Researcher: How does the starting design, a 94-residue minibinder, sit on its target, a Trm112 family protein from Gammaproteobacteria?

Target: MKSEIISILRCPHTGEELTLFLLKDYKNRQNNNLENKLNIIKKHCVLNQLSKVLYNSSLTFLYPVIDEIPMLDPSKAIPIGSNS

Starting binder: SIVRKFKEALEWARDFREKVVKTSDNPWIDITALLLQLRNIGREMKKVLKKEKGLSKKEKKELKKLIKENEKLFKEYKKEAKEYKKEYEKKKSQ

Modeller: Two binder helices form the interface. The first lays Trp12 and Phe16 on a largely hydrophobic surface that includes target Ile5, Leu9, Pro70 and Leu72. The second touches target Pro74 and hydrogen-bonds to the backbone of target Ile8 and Arg10. All structures and binding effects here are computed predictions, not measurements.

Researcher: What happens with Glu8 to Leu and Leu36 to Met in the binder? Glu8 only grazes target Met1, Lys2 and Ile5, and Leu36 has no lasting contact.

Modeller: Predicted binding is much stronger, and both swaps carry forward. Leu8 rests against target Lys2 and Glu4, while Met36 finds no steady partner. Removing a negative charge near target Glu4 may help, though neither swap is tested alone.

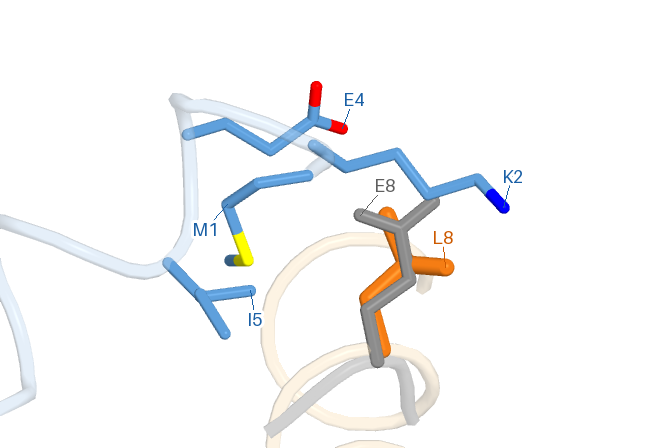
Glu8 to Leu, with the old side chain gray, the new one orange, and target Met1, Lys2, Glu4 and Ile5 blue. The close-ups each come from a single predicted structure, whose polar contacts are dashed; the text follows the consensus of the predictions, so the two can differ.

Researcher: And Phe6 to Lys with Lys19 to Met? Phe6 lies against target Ile8, and Lys19 against target Ile69.

Modeller: Computed binding goes down sharply from the best design so far. Met19 reaches target Asp67, Ile69 and Met71, but Lys6 hardly meets target Ile8, and binder Ala9 and Val20 lose contacts. Uncovering that hydrophobic isoleucine may be costly.

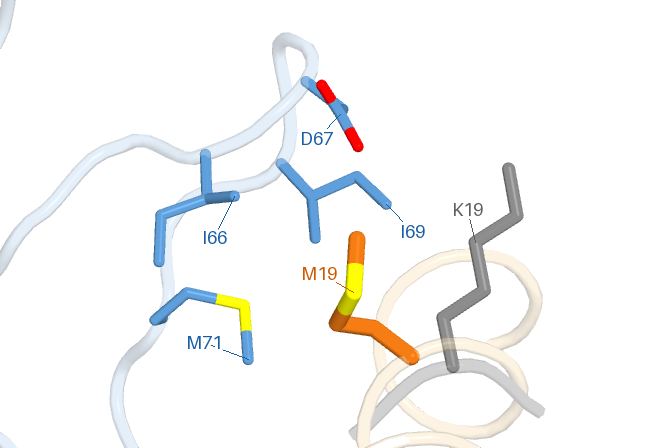
Lys19 to Met beside target Ile66, Asp67, Ile69 and Met71.

Researcher: Ala33 touches target Pro74, and Asn40 hydrogen-bonds to the backbone of target Ile8. What about Ala33 to Met with Asn40 to Leu?

Modeller: Predicted affinity decreases greatly. Met33 adds contacts with target Pro12 and Leu72, and Leu40 meets target Arg10. Leucine's side chain cannot form the backbone hydrogen bond, a loss that may outweigh the extra packing.

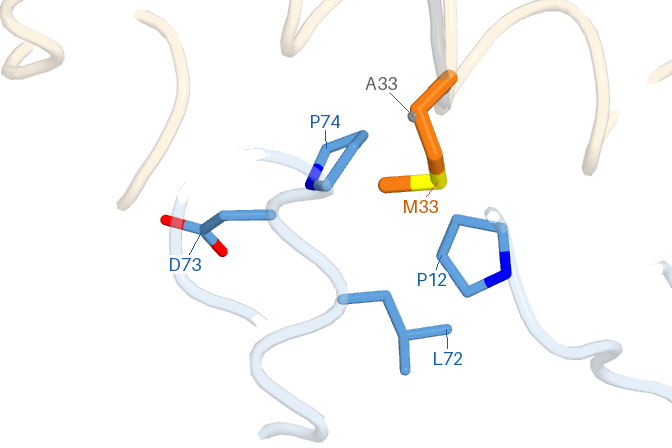
Ala33 to Met among target Pro12, Leu72, Asp73 and Pro74.

Researcher: How about Phe16 to Val with Gln37 to Trp? Phe16 covers target Met71, Leu72 and Asp73, while Gln37 hydrogen-bonds to the backbone of target Arg10.

Modeller: This candidate's predicted binding is far weaker. The binder shifts, putting Val16 on target Ile69 and Trp37 on target Pro70, and Trp12 loses its hydrogen bond to that proline's backbone. Shrinking one side chain while enlarging another probably spoils the fit.

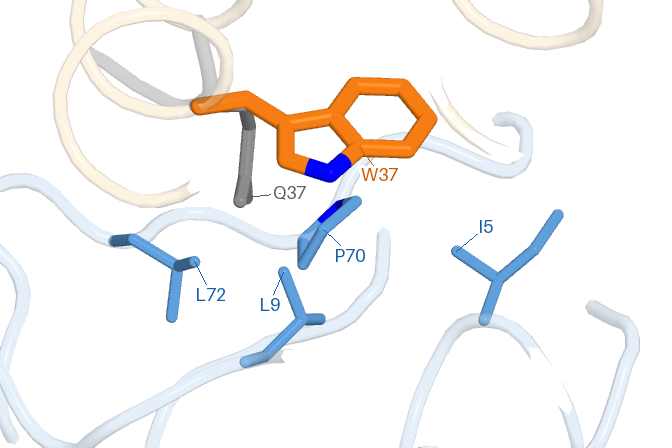
Gln37 to Trp near target Ile5, Leu9, Pro70 and Leu72, with the old binder overlaid on the new pose.

Researcher: What of Asp15 to Glu with Asn40 to Gln? Asp15 touches target Ile69, and Asn40 bonds to the backbone of target Ile8.

Modeller: Computed binding goes up, and both swaps stay. Glu15 only brushes target Ile69, but Gln40 keeps the hydrogen bond and adds packing against target Arg10. Binder Ile41 and Glu44 gain contacts with target Leu9 and Ile8, respectively. The longer amide may seat the second helix better.

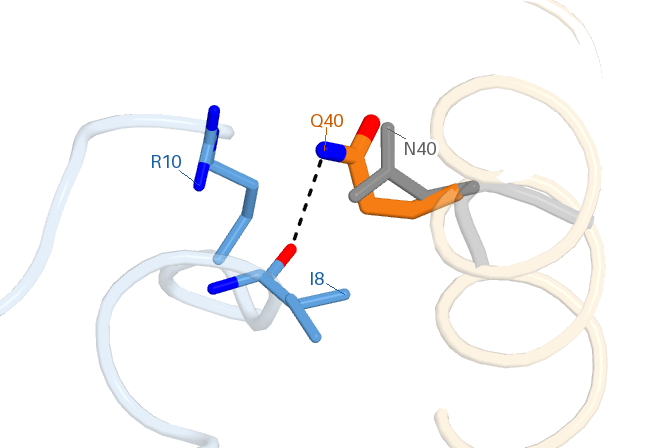
Asn40 to Gln beside target Ile8 and Arg10.

Researcher: From there, what do Gln40 to Tyr and Ile41 to Val do? Gln40 holds target Ile8 and Arg10, and Ile41 contacts target Ile8 and Leu9.

Modeller: They make predicted binding much weaker. Tyr40 touches both of glutamine's partners and hydrogen-bonds to target Arg10, but the bond to the target Ile8 backbone disappears. Val41 scarcely reaches that isoleucine. Either loss could matter.

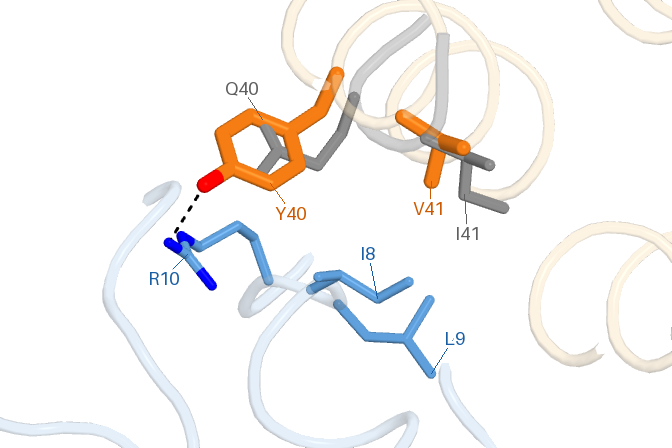
Gln40 to Tyr and Ile41 to Val against target Ile8, Leu9 and Arg10.

Researcher: And Gln37 to Met with Ile41 to Tyr? Both old residues touch target Leu9; Gln37 also bonds to target Arg10, and Ile41 meets target Ile8.

Modeller: Predicted affinity decreases steeply. No reliable pose emerges, so the new contacts are unknown. A lost hydrogen bond or crowding by tyrosine is plausible.

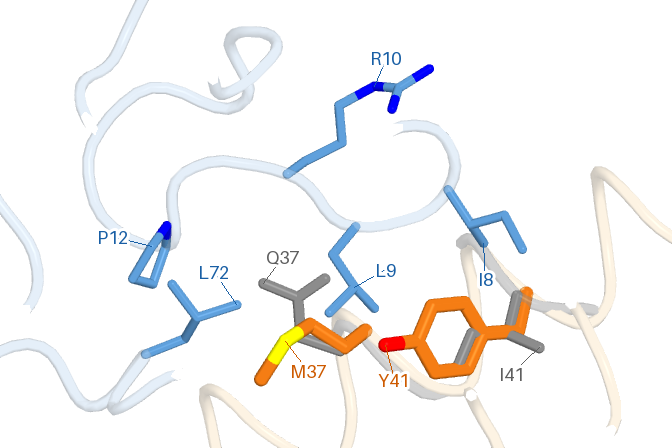
Gln37 to Met and Ile41 to Tyr, overlaid on the earlier pose near target Ile8, Leu9 and Arg10.

Researcher: Trp12 nestles among target Ile5, Leu9, Pro70 and Leu72, bonding to the proline's backbone. What about Trp12 to Met, with Ile41 to Tyr beside target Ile8 and Leu9?

Modeller: Computed binding goes far down, and the binder's placement is uncertain. Methionine lacks tryptophan's broad ring and hydrogen-bond donor, although Tyr41 could also be responsible.

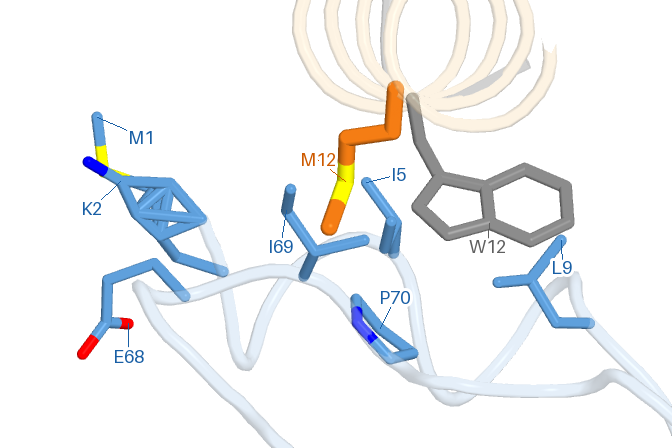
Trp12 to Met, overlaid on the earlier pose near target Ile5, Leu9 and Pro70.

Researcher: What about Ile29 to Lys with Gln40 to Asn? Ile29 rests on target Pro74, and Gln40 spans target Ile8 and Arg10.

Modeller: Predicted binding is weaker. Lys29 only skims target Pro74. Asn40 keeps the backbone bond without the packing on target Arg10, and binder Ile41 and Glu44 lose the contacts they had gained. Thinner packing at both sites may explain it.

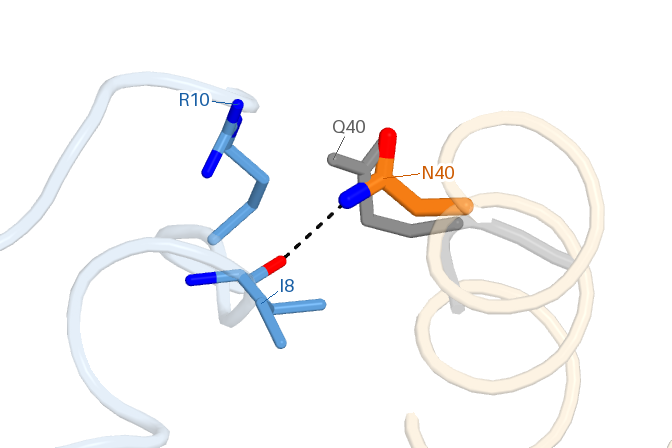
Gln40 to Asn beside target Ile8 and Arg10.

Researcher: Suppose that same Gln40 to Asn comes with Lys5 to Leu, where Lys5 lies along target Glu4 and Ile8?

Modeller: Predicted affinity decreases. Leu5 adds target Ile5 to those contacts, but Asn40 lacks the backbone bond here, and binder Gln37 and Ile41 lose their packing. A looser second helix seems to outweigh the gain.

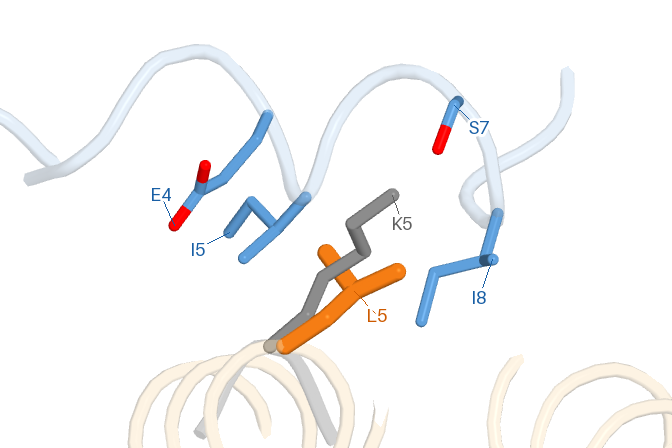
Lys5 to Leu near target Glu4, Ile5, Ser7 and Ile8.

Researcher: How do Trp12 to Leu and Gln37 to Trp fare? The old residues both touch target Leu9 and bond to the target backbone at Pro70 and Arg10, respectively.

Modeller: Predicted binding is far weaker, with no dependable pose. Leucine cannot supply the first bond, and a bulky tryptophan probably cannot reproduce the second.

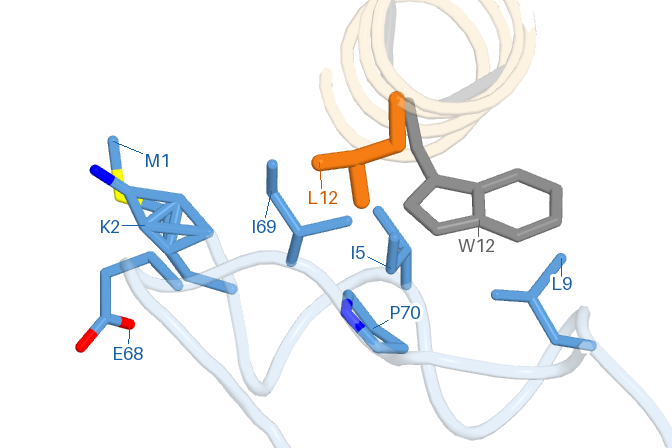
Trp12 to Leu, overlaid on the earlier pose near target Ile5, Leu9 and Pro70.

Researcher: And Gln40 to Met with Glu44 to His? Both old residues engage target Ile8, Gln40 by hydrogen bond and Glu44 by packing.

Modeller: Computed binding goes down a long way. Met40 still lies against target Arg10, but His44 hardly reaches target Ile8. As with leucine and tyrosine at position 40, the missing backbone bond is a likely contributor.

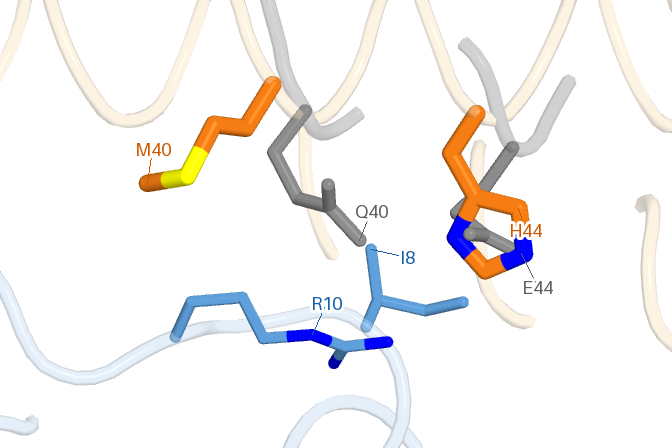
Gln40 to Met and Glu44 to His beside target Ile8 and Arg10.

Researcher: Arg4 forms a salt bridge with target Glu4, and Glu44 touches target Ile8. What follows from Arg4 to Lys with Glu44 to Phe?

Modeller: There is a large decrease in predicted affinity. Phe44 still meets target Ile8, but Lys4 loses the salt bridge and Gln40 its backbone bond. Lysine's charge may be insufficient without arginine's reach, or the ring may disturb its neighbours.

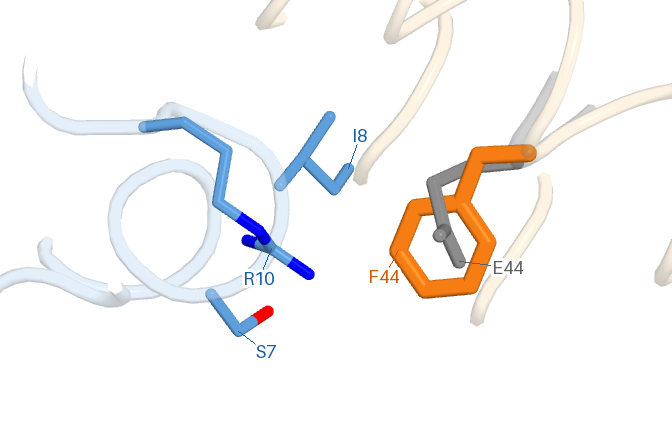
Glu44 to Phe near target Ser7, Ile8 and Arg10.

Researcher: What about Phe16 to Ile with Val20 to Arg? Both old residues contact target Met71 and Asp73, and Phe16 also covers target Leu72.

Modeller: Predicted binding becomes much weaker, and the binder cannot be placed with confidence. This target loop may prefer a flat ring with a small hydrophobic neighbour.

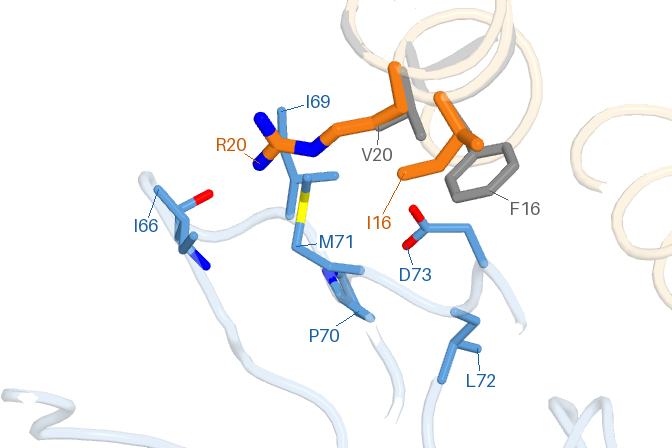
Phe16 to Ile and Val20 to Arg, overlaid on the earlier pose near target Met71, Leu72 and Asp73.

Researcher: And Lys5 to Pro with Asp30 to Ala? Lys5 touches target Glu4 and Ile8, while Asp30 sits against the similarly charged target Asp73.

Modeller: Predicted affinity increases, making this the best design so far. Pro5 keeps contact with target Glu4, Ala30 only grazes target Asp73, and Glu15 settles against target Ile69. Relief of charge repulsion is a plausible reason, and proline may be tolerated so near the start of its helix.

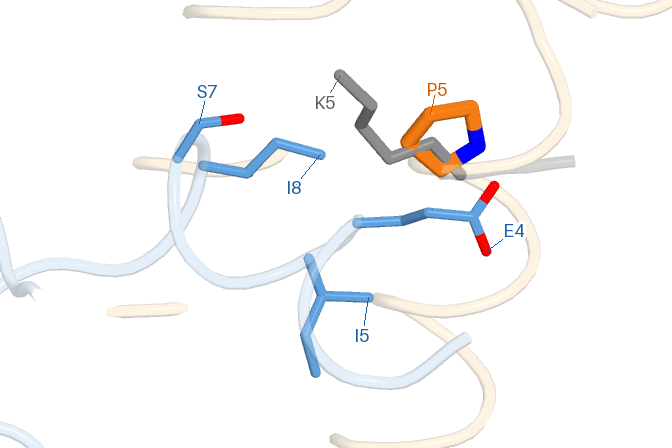
Lys5 to Pro near target Glu4, Ile5, Ser7 and Ile8.

Researcher: What do Leu8 to Phe and Trp12 to Tyr do? Leu8 now touches target Glu4, and Trp12 still sits among target Ile5, Leu9, Pro70 and Leu72.

Modeller: Computed binding is about the same, so neither is kept. Phe8 adds contact with target Lys2. Tyr12 loses target Leu72 but retains the other contacts and the backbone bond, suggesting that another aromatic hydrogen-bond donor can serve here.

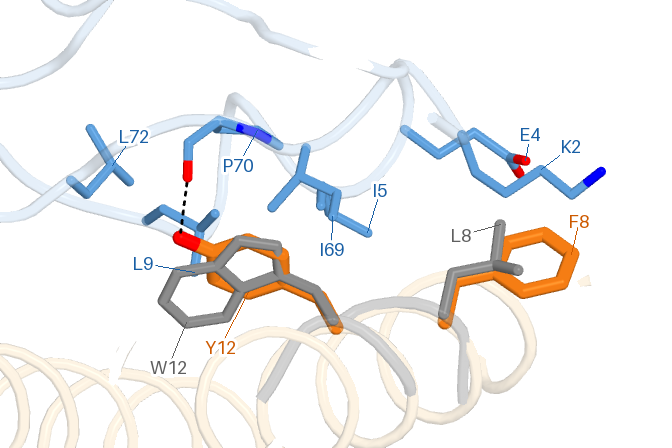
Trp12 to Tyr and Leu8 to Phe among target Lys2, Glu4, Ile5, Leu9, Pro70 and Leu72.

Researcher: How about Ala30 to Lys with Ile41 to Val? Ala30 skims target Asp73, and Ile41 contacts target Ile8 and Leu9.

Modeller: Computed binding goes down. Lys30 forms a salt bridge with target Asp73 and a hydrogen bond to target Ser75, but Val41 loses target Leu9. The polar gains may not repay the lost hydrophobic packing.

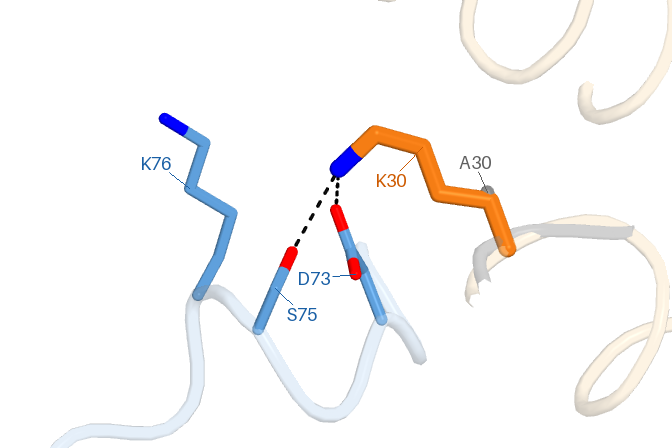
Ala30 to Lys beside target Asp73, Ser75 and Lys76.

Researcher: Which design is best overall?

Modeller: The one carrying Lys5 to Pro, Glu8 to Leu, Asp15 to Glu, Asp30 to Ala, Leu36 to Met and Asn40 to Gln. Its predicted binding is much stronger than the starting design's. In its confidently modelled interface, Met36 touches target Pro12, and Glu44 forms a salt bridge with target Arg10.

Final binder: SIVRPFKLALEWAREFREKVVKTSDNPWIAITALLMQLRQIGREMKKVLKKEKGLSKKEKKELKKLIKENEKLFKEYKKEAKEYKKEYEKKKSQ

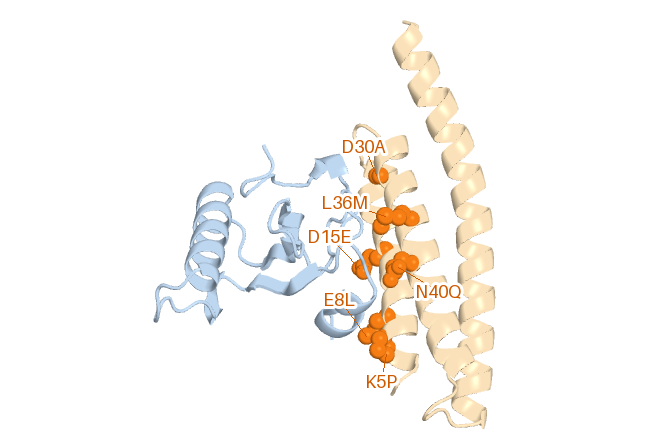
The final complex, with the target pale blue, the binder pale orange and side chains changed from the start as orange spheres.

Researcher: What does this target want from a binder?

Modeller: The swaps come in pairs, so individual roles remain inferences. The predictions favor an aromatic hydrogen-bond donor, Trp or Tyr, at binder position 12, and Phe16 across the target loop from Met71 to Asp73. They favor hydrophobic cover from Phe6 and Ile41 on target Ile8, and from Ile29 on target Pro74, with glutamines at 37 and 40 bonding to the target backbone. Around that core, they favor the Arg4 and Glu44 salt bridges and uncharged residues at 8 and 30, near acidic target residues. They disfavor aliphatic replacements for the central rings, smaller or much bulkier residues at 41, and trading backbone hydrogen bonds for extra packing.